Engineer: The target is the type II toxin-antitoxin system HicB family antitoxin from Blautia obeum.

Target sequence: MNYCIVMKYSAKENCYIVTVPDLPGCMADGNTPNEAYENIKIVMEEYIETAHMEGRKIPEPSFGNEL

Starting nanobody: QVQLQESGGGLVQAGGSLRLSCAASGRTFSISTMGWFRQAPGKEREFVATVYWRTGTTVYADFVKGRFTLSRDNAKNMVYLQMNSLKPEDTAVYYCGALVLEDEDDPIRYRYYWGQGTQVTVSS

Co-folded model of the target and the binder:
């Protein structure tokens, strides 16, 4: 998958939060950066699978393409 | 299994207001994100607003421009979308969507659920 992810440490929640700017509502967290990363991979797959099952199109990657 | 039930849709004149509600129910789950998408006839479903349950942070699509406010009742697993200054282009079926963490043994299991949608019609 070619989507950019954004990871941030949340001091309030004492965890790492990951979002996918091009996939609204697609997020995960974890107690370590590795855990958060593994979780967001799972969430992205589920997000995309659900969209396909419902016949919805998914936004193409656009955030962070200059990288 | 989690179920999402929307309510509050209807017919309203341009400039009017509506409040949508969505409740999540089921066994043994916790909400990660919960919010709203919409789909007008002949168009793709588009994001409206979501709240990150852990932090309470809300994210809105650009077209909202402060006209809609998303709020939640954490204890009841509910979100509300207050829609003000409605325009005919806001006419759509509004879908509640939630990313849910279900209690599973290792590994952690996320699942995305959708409601059946509620019709919002804004007449000019």
């Amino acid at each position: 998958m070619n989507y950019c992810i954004v990871m941030k440490y949340s001091a309030k929640e004492n965890c790492y939060i990951v979002t996918v700017p091009d996939l609204p509502g697609c997020m995960a967290d974890g107690n370590t950066p590795n855990e958060a990363y593994e979780n967001i991979k799972i969430v992205m797959e589920e997000y995309i699978e659900t969209a396909h099952m419902e016949g919805r199109k998914i936004p193409e990657p656009s955030f962070g393409n200059e990288l | 299994q989690v179920q999402l039930q929307e309510s509050g849709g209807g017919l309203v004149q341009a400039g009017g207001s509506l409040r949508l509600s969505c409740a999540a129910s089921g066994r043994t789950f916790s909400i990660s994100t919960m919010g709203w998408f919409r789909q007008a006839p002949g168009k793709e479903r588009e994001f409206v607003a979501t709240v990150y349950w852990r932090t309470g942070t809300t994210v809105y699509a650009d077209f909202v421009k402060g006209r809609f406010t998303l709020s939640r009742d954490n204890a009841k697993n509910m979100v509300y979308l207050q829609m003000n200054s409605l325009k005919p282009e806001d006419t759509a079926v509004y879908y509640c969507g939630a990313l849910v963490l279900e209690d599973e043994d290792d590994p952690i299991r996320y699942r995305y659920y959708w409601g059946q949608g509620t019709q919002v019609t804004v007449s000019s």

Analyst: Every structure and binding outcome here is predicted by a model, not measured.

Engineer: The first candidate changes the binder's S to Y at position 32, Y to F at position 52 and L to Q at position 101. What happens?

Analyst: Originally, S32 grazes target M27, Y52 lies against target T19 and M27, and L101 has no stable contact. The candidate is far superior by the score and becomes the incumbent, the base for further swaps. The pose shifts: F52 meets target I17, M27, A28 and D29, while Y32 rests on A28 and hydrogen-bonds to D29's backbone and side chain. Q101 finds no partner, so the rings probably matter most, though this candidate cannot separate the swaps.

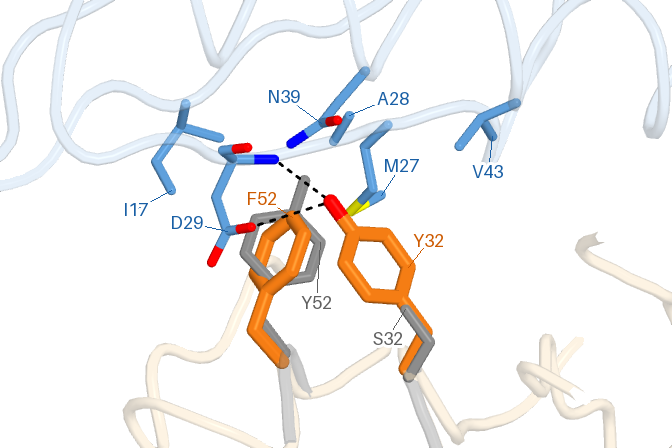
S to Y at position 32 and Y to F at position 52, with the old binder overlaid on the new pose, old side chains gray, new ones orange, and target residues including I17, M27, A28 and D29 blue. Dashes in these pictures mark polar contacts in a single prediction; the discussion ignores those that don't recur across predictions.

Engineer: What about R to Y at position 111?

Analyst: R111, in CDR3, only brushes target E46. The swap is far inferior by the score. Y111 holds no contact, and binder R54 loses its hydrogen bond to target N31, but these small changes hardly explain the drop.

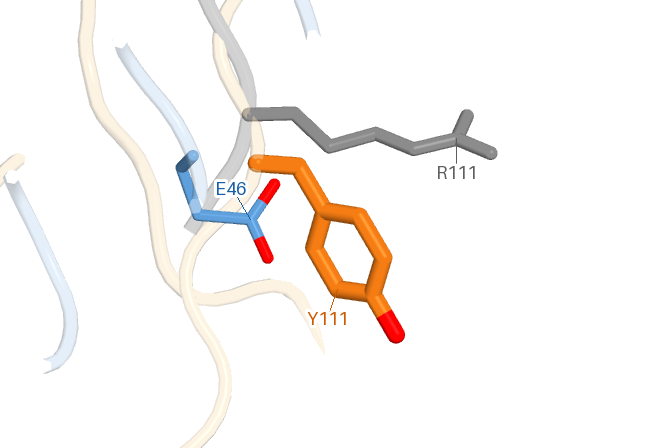
R to Y at position 111, beside target E46.

Engineer: And Y to T at position 110?

Analyst: Y110 leans on I42 and V43 in the target's helix. By the score, threonine is far inferior. No reliable pose emerges, perhaps because threonine is too short to cover this hydrophobic patch.

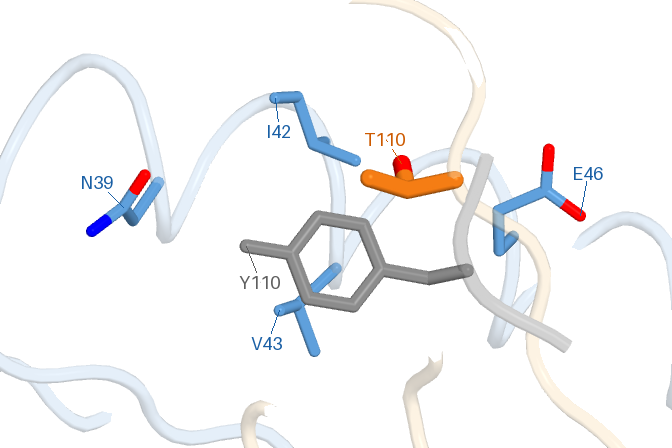
Y to T at position 110, near target I42 and V43.

Engineer: Suppose we reverse one swap, with F to Y at position 52?

Analyst: F52, in CDR2, sits against target I17, M27, A28 and D29. The reversal proves far inferior by the score. The pose shifts, the ring returns to target T19 and M27, and binder Y32 loses its bond to the D29 backbone. Only a hydroxyl differs, which suggests that the site holding phenylalanine cannot accommodate that polar tip.

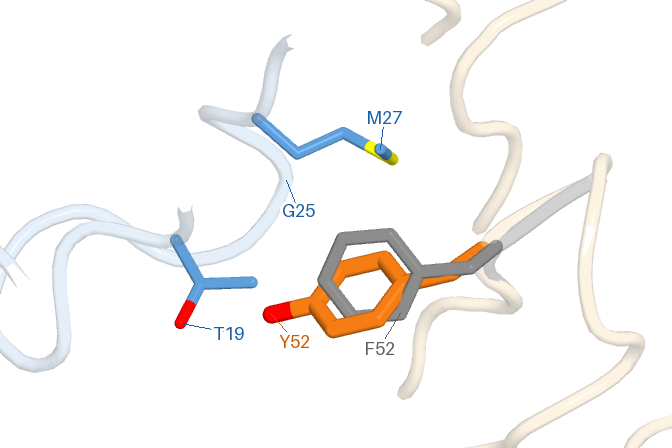
F to Y at position 52, with the old binder overlaid on the new pose, near target T19, G25 and M27.

Engineer: How does F to V at position 52 fare?

Analyst: It replaces the same ring on the target's strands, and it is far inferior by the score. The binder can no longer be placed with confidence. Hydrophobicity alone seems insufficient, since valine lacks the ring's reach and flat face.

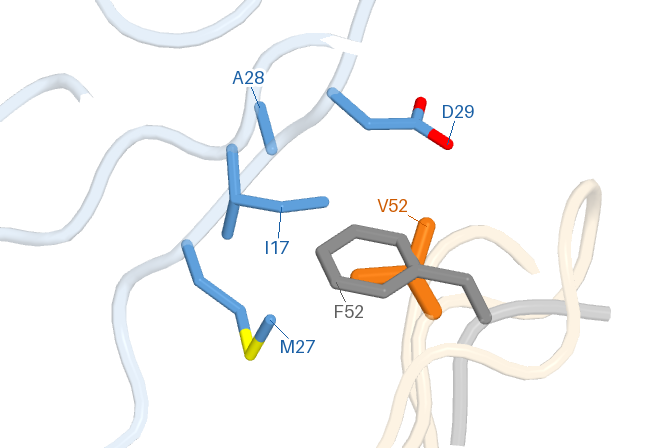
F to V at position 52, among target I17, M27, A28 and D29.

Engineer: What does R to Q at position 54 do?

Analyst: R54, in CDR2, forms a salt bridge with target D29 and a hydrogen bond with target N31. This candidate is inferior by the score. Q54 has no lasting contact, although binder T57 gains a hydrogen bond to target E13. A neutral amide probably cannot replace the charge pairing.

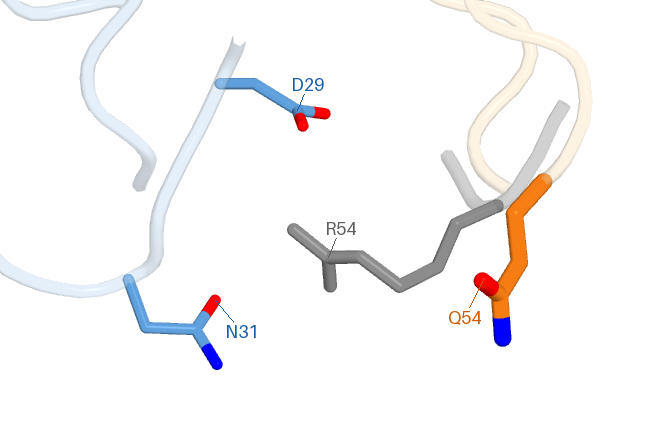
R to Q at position 54, near target D29 and N31.

Engineer: And Y to G at position 32?

Analyst: From CDR1, Y32 touches target A28 and hydrogen-bonds to D29. Glycine comes out far inferior by the score. Those contacts vanish, as does the bond from binder W114 to target E54. This lone swap suggests that the tyrosine contributes in its own right.

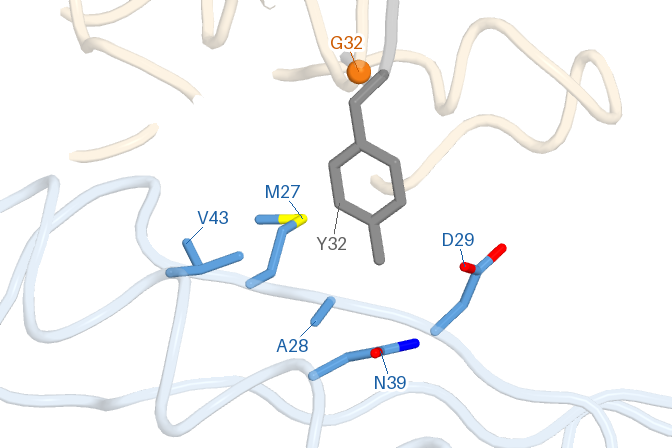
Y to G at position 32, near target M27, A28 and D29.

Engineer: What follows from V to A at position 59?

Analyst: V59, in CDR2, rests on target M27. The result is inferior by the score. Alanine still reaches M27, but presumably buries less of it.

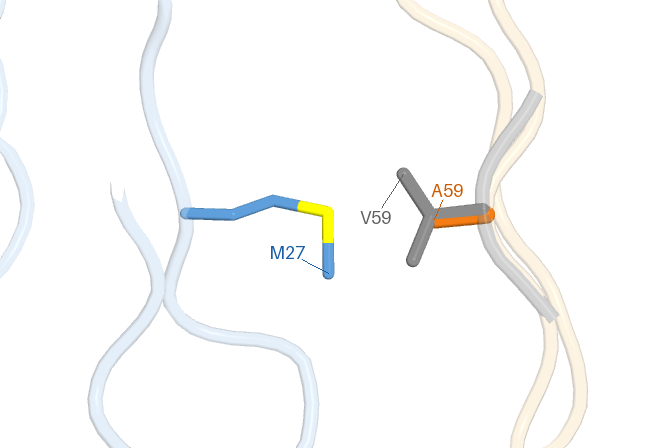
V to A at position 59, beside target M27.

Engineer: How about Y to R at position 110?

Analyst: The tyrosine covers target I42 and V43, and arginine is inferior to it by the score. R110 merely skims target I42 and E46, without a salt bridge. A flexible, charged chain likely fits this nonpolar patch less well than a ring.

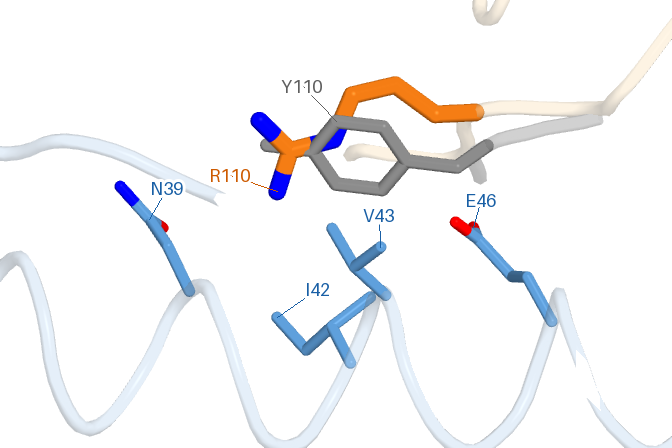
Y to R at position 110, near target I42, V43 and E46.

Engineer: And T to I at position 57?

Analyst: T57, in CDR2, lies against target E13. This candidate is superior by the score and becomes the incumbent. I57 keeps E13 and adds target I17, while binder R54 loses its bond to target N31. The larger nonpolar side chain probably extends the hydrophobic contact around binder F52.

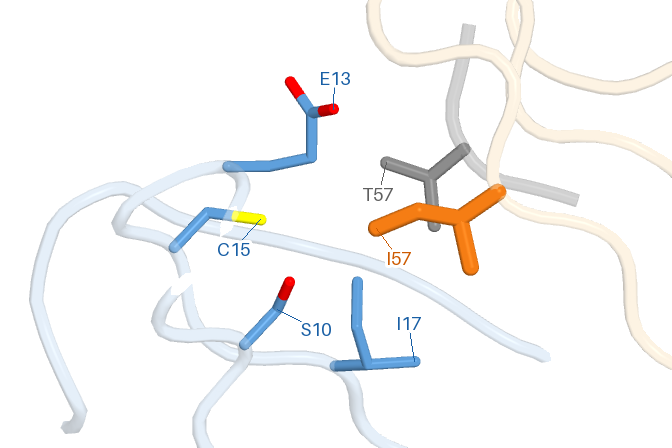
T to I at position 57, near target E13, C15 and I17.

Engineer: What if we combine T to I at position 50, F to K at position 52 and R to H at position 54?

Analyst: Binder T50 touches target M27, F52 covers the patch around it, and R54 pairs with target D29. Together the swaps are far inferior by the score, and no dependable pose remains. Lysine in a hydrophobic site is a plausible cause, but the blame cannot be assigned to one swap.

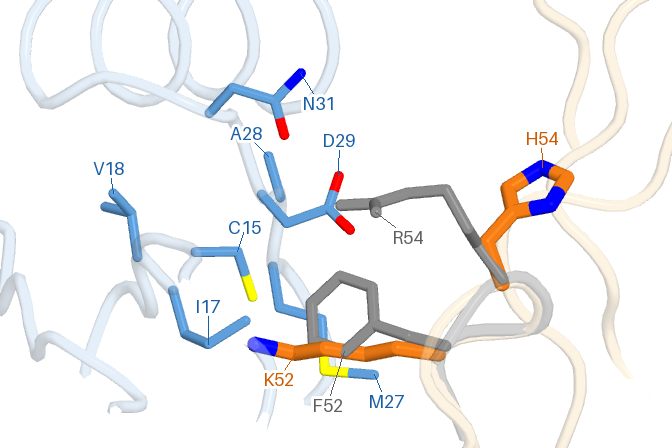
F to K at position 52 and R to H at position 54, overlaid on the earlier pose, near target I17, M27 and D29.

Engineer: What about F to M at position 52 alone?

Analyst: The ring spans target I17, M27, A28 and D29. By the score, methionine is far inferior. It keeps the other contacts but misses I17, again suggesting that phenylalanine's shape matters.

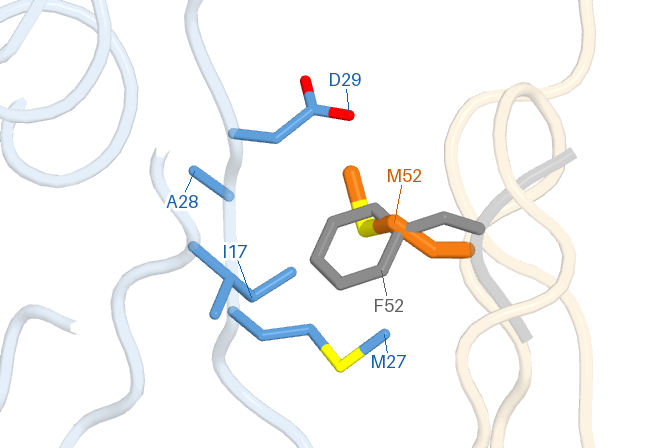
F to M at position 52, among target I17, M27, A28 and D29.

Engineer: And R to Y at position 54 with L to T at position 99?

Analyst: R54 bridges to target D29, and L99, in CDR3, touches target V43. The pair is far inferior by the score. Neither replacement keeps a stable contact, so the cost may come from the lost charge pair, the lost hydrophobic contact or both.

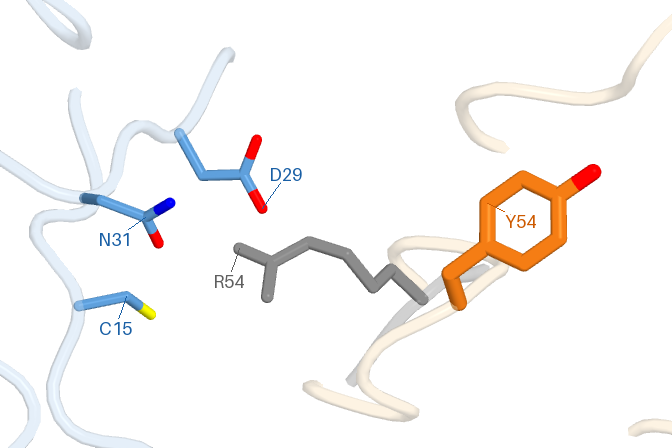
R to Y at position 54, near target C15, D29 and N31.

Engineer: How do Y to G at position 32, F to V at position 52 and R to K at position 111 fare together?

Analyst: Both rings contact target A28 and D29, while R111 grazes target E46. The combination is far inferior by the score, and its pose is uncertain. The swaps at 32 and 52 were each costly alone, so this reveals little about lysine.

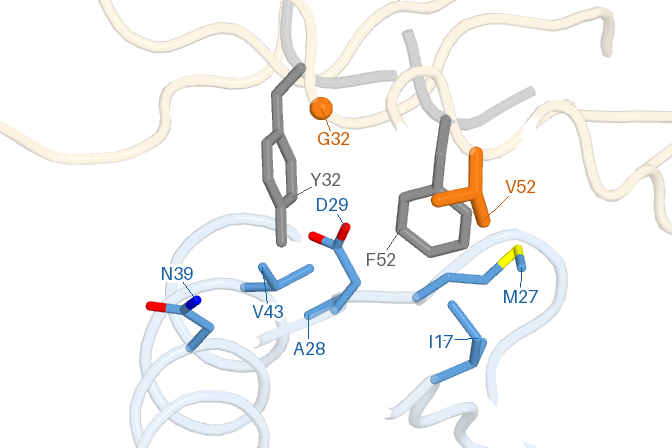
Y to G at position 32 and F to V at position 52, near target I17, M27, A28 and D29.

Engineer: What about Y to F at position 110 with Y to Q at position 112?

Analyst: Y110 covers target I42 and V43, and Y112 lies along target E46, Y47 and T50. Superior by the score, this candidate becomes the incumbent. F110 keeps the same partners, while Q112 touches target T50 and makes a backbone hydrogen bond to E46. A less polar ring may suit the patch, or the new bond may help; neither swap is tested alone.

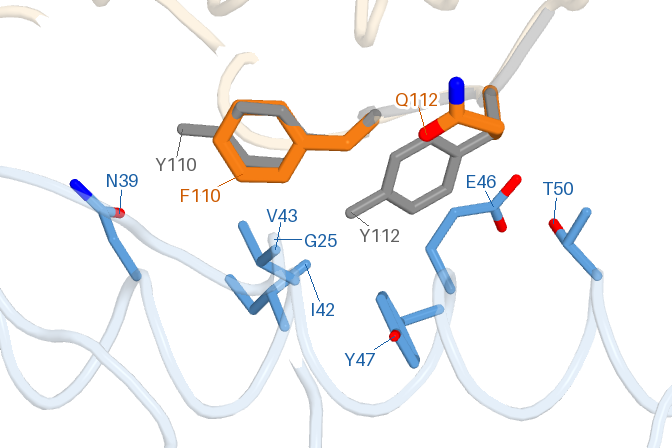
Y to F at position 110 and Y to Q at position 112, near target I42, V43, E46, Y47 and T50.

Engineer: On this incumbent, what does R to Y at position 111 do?

Analyst: R111 still only brushes target E46. This time the swap is about level by the score, and the incumbent stays. Y111 brushes E46 too. The earlier penalty apparently depends on the surrounding sequence, for reasons the contacts leave unclear.

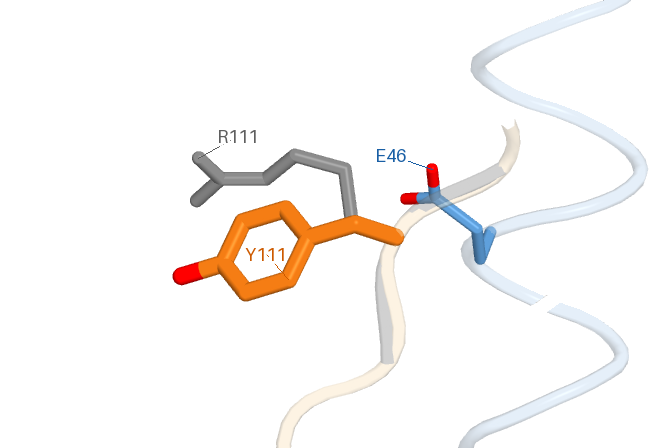
R to Y at position 111, beside target E46.

Engineer: And T to P at position 58?

Analyst: T58, in CDR2, has no regular target partner. The candidate roughly ties by the score and is not kept. Proline finds no partner either, and the backbone seems to tolerate its rigidity.

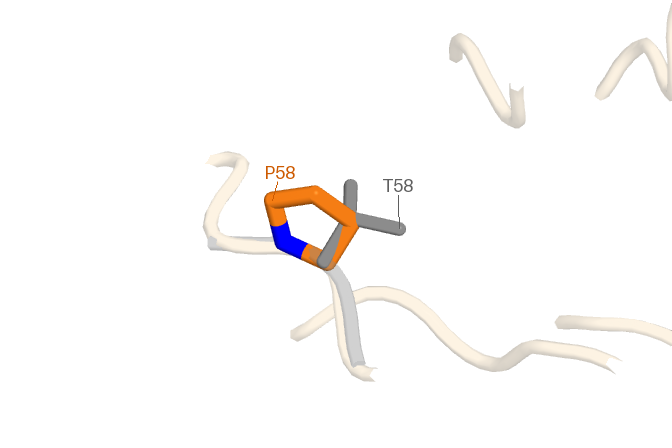
T to P at position 58, with no target residue close enough to draw.

Engineer: What comes of R to Y at position 54, V to M at position 59 and R to H at position 111?

Analyst: R54 pairs with target D29, V59 touches target M27, and R111 skims target E46. The set is inferior by the score. M59 and H111 retain similar contacts, but Y54 holds none. The missing salt bridge is the likeliest cause, though the swaps are not separated here.

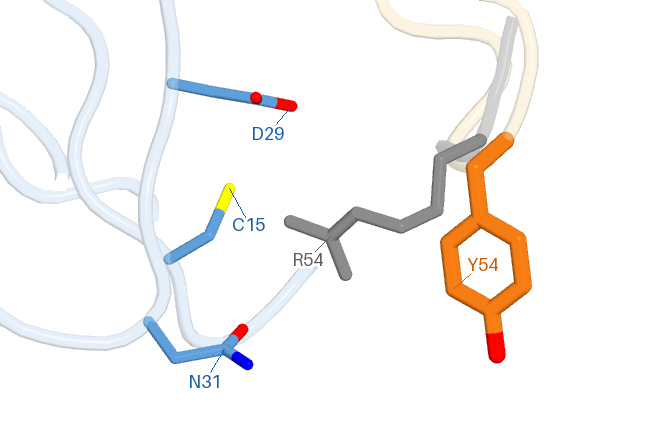
R to Y at position 54, near target C15, D29 and N31.

Engineer: Which design is best overall?

Analyst: The incumbent carrying Y32, F52, I57, Q101, F110 and Q112. It is far superior to the start by the score, with a confidently predicted interface.

Final sequence: QVQLQESGGGLVQAGGSLRLSCAASGRTFSIYTMGWFRQAPGKEREFVATVFWRTGITVYADFVKGRFTLSRDNAKNMVYLQMNSLKPEDTAVYYCGALVQEDEDDPIRFRQYWGQGTQVTVSS

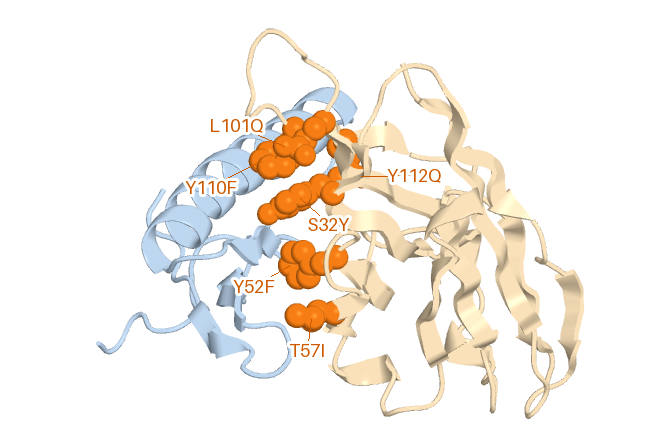
The whole final complex, with the target pale blue, the binder pale orange and side chains that differ from the start as orange spheres.

Engineer: So what does this target want from a binder?

Analyst: On the target's strands, the predictions favor binder F52 across I17 and M27, Y32 hydrogen-bonding to D29, and a positive R54 pairing with that aspartate. Nonpolar binder I57 and V59 extend the coverage. On the target's helix, they favor an aromatic ring at binder position 110 over I42 and V43, possibly helped by L99. Binder position 58 accepts proline, while tolerance at 111 depends on context.

They disfavor tyrosine, valine or methionine at 52, removing the ring at 32 or 110, shrinking 59, and giving up the charge at 54.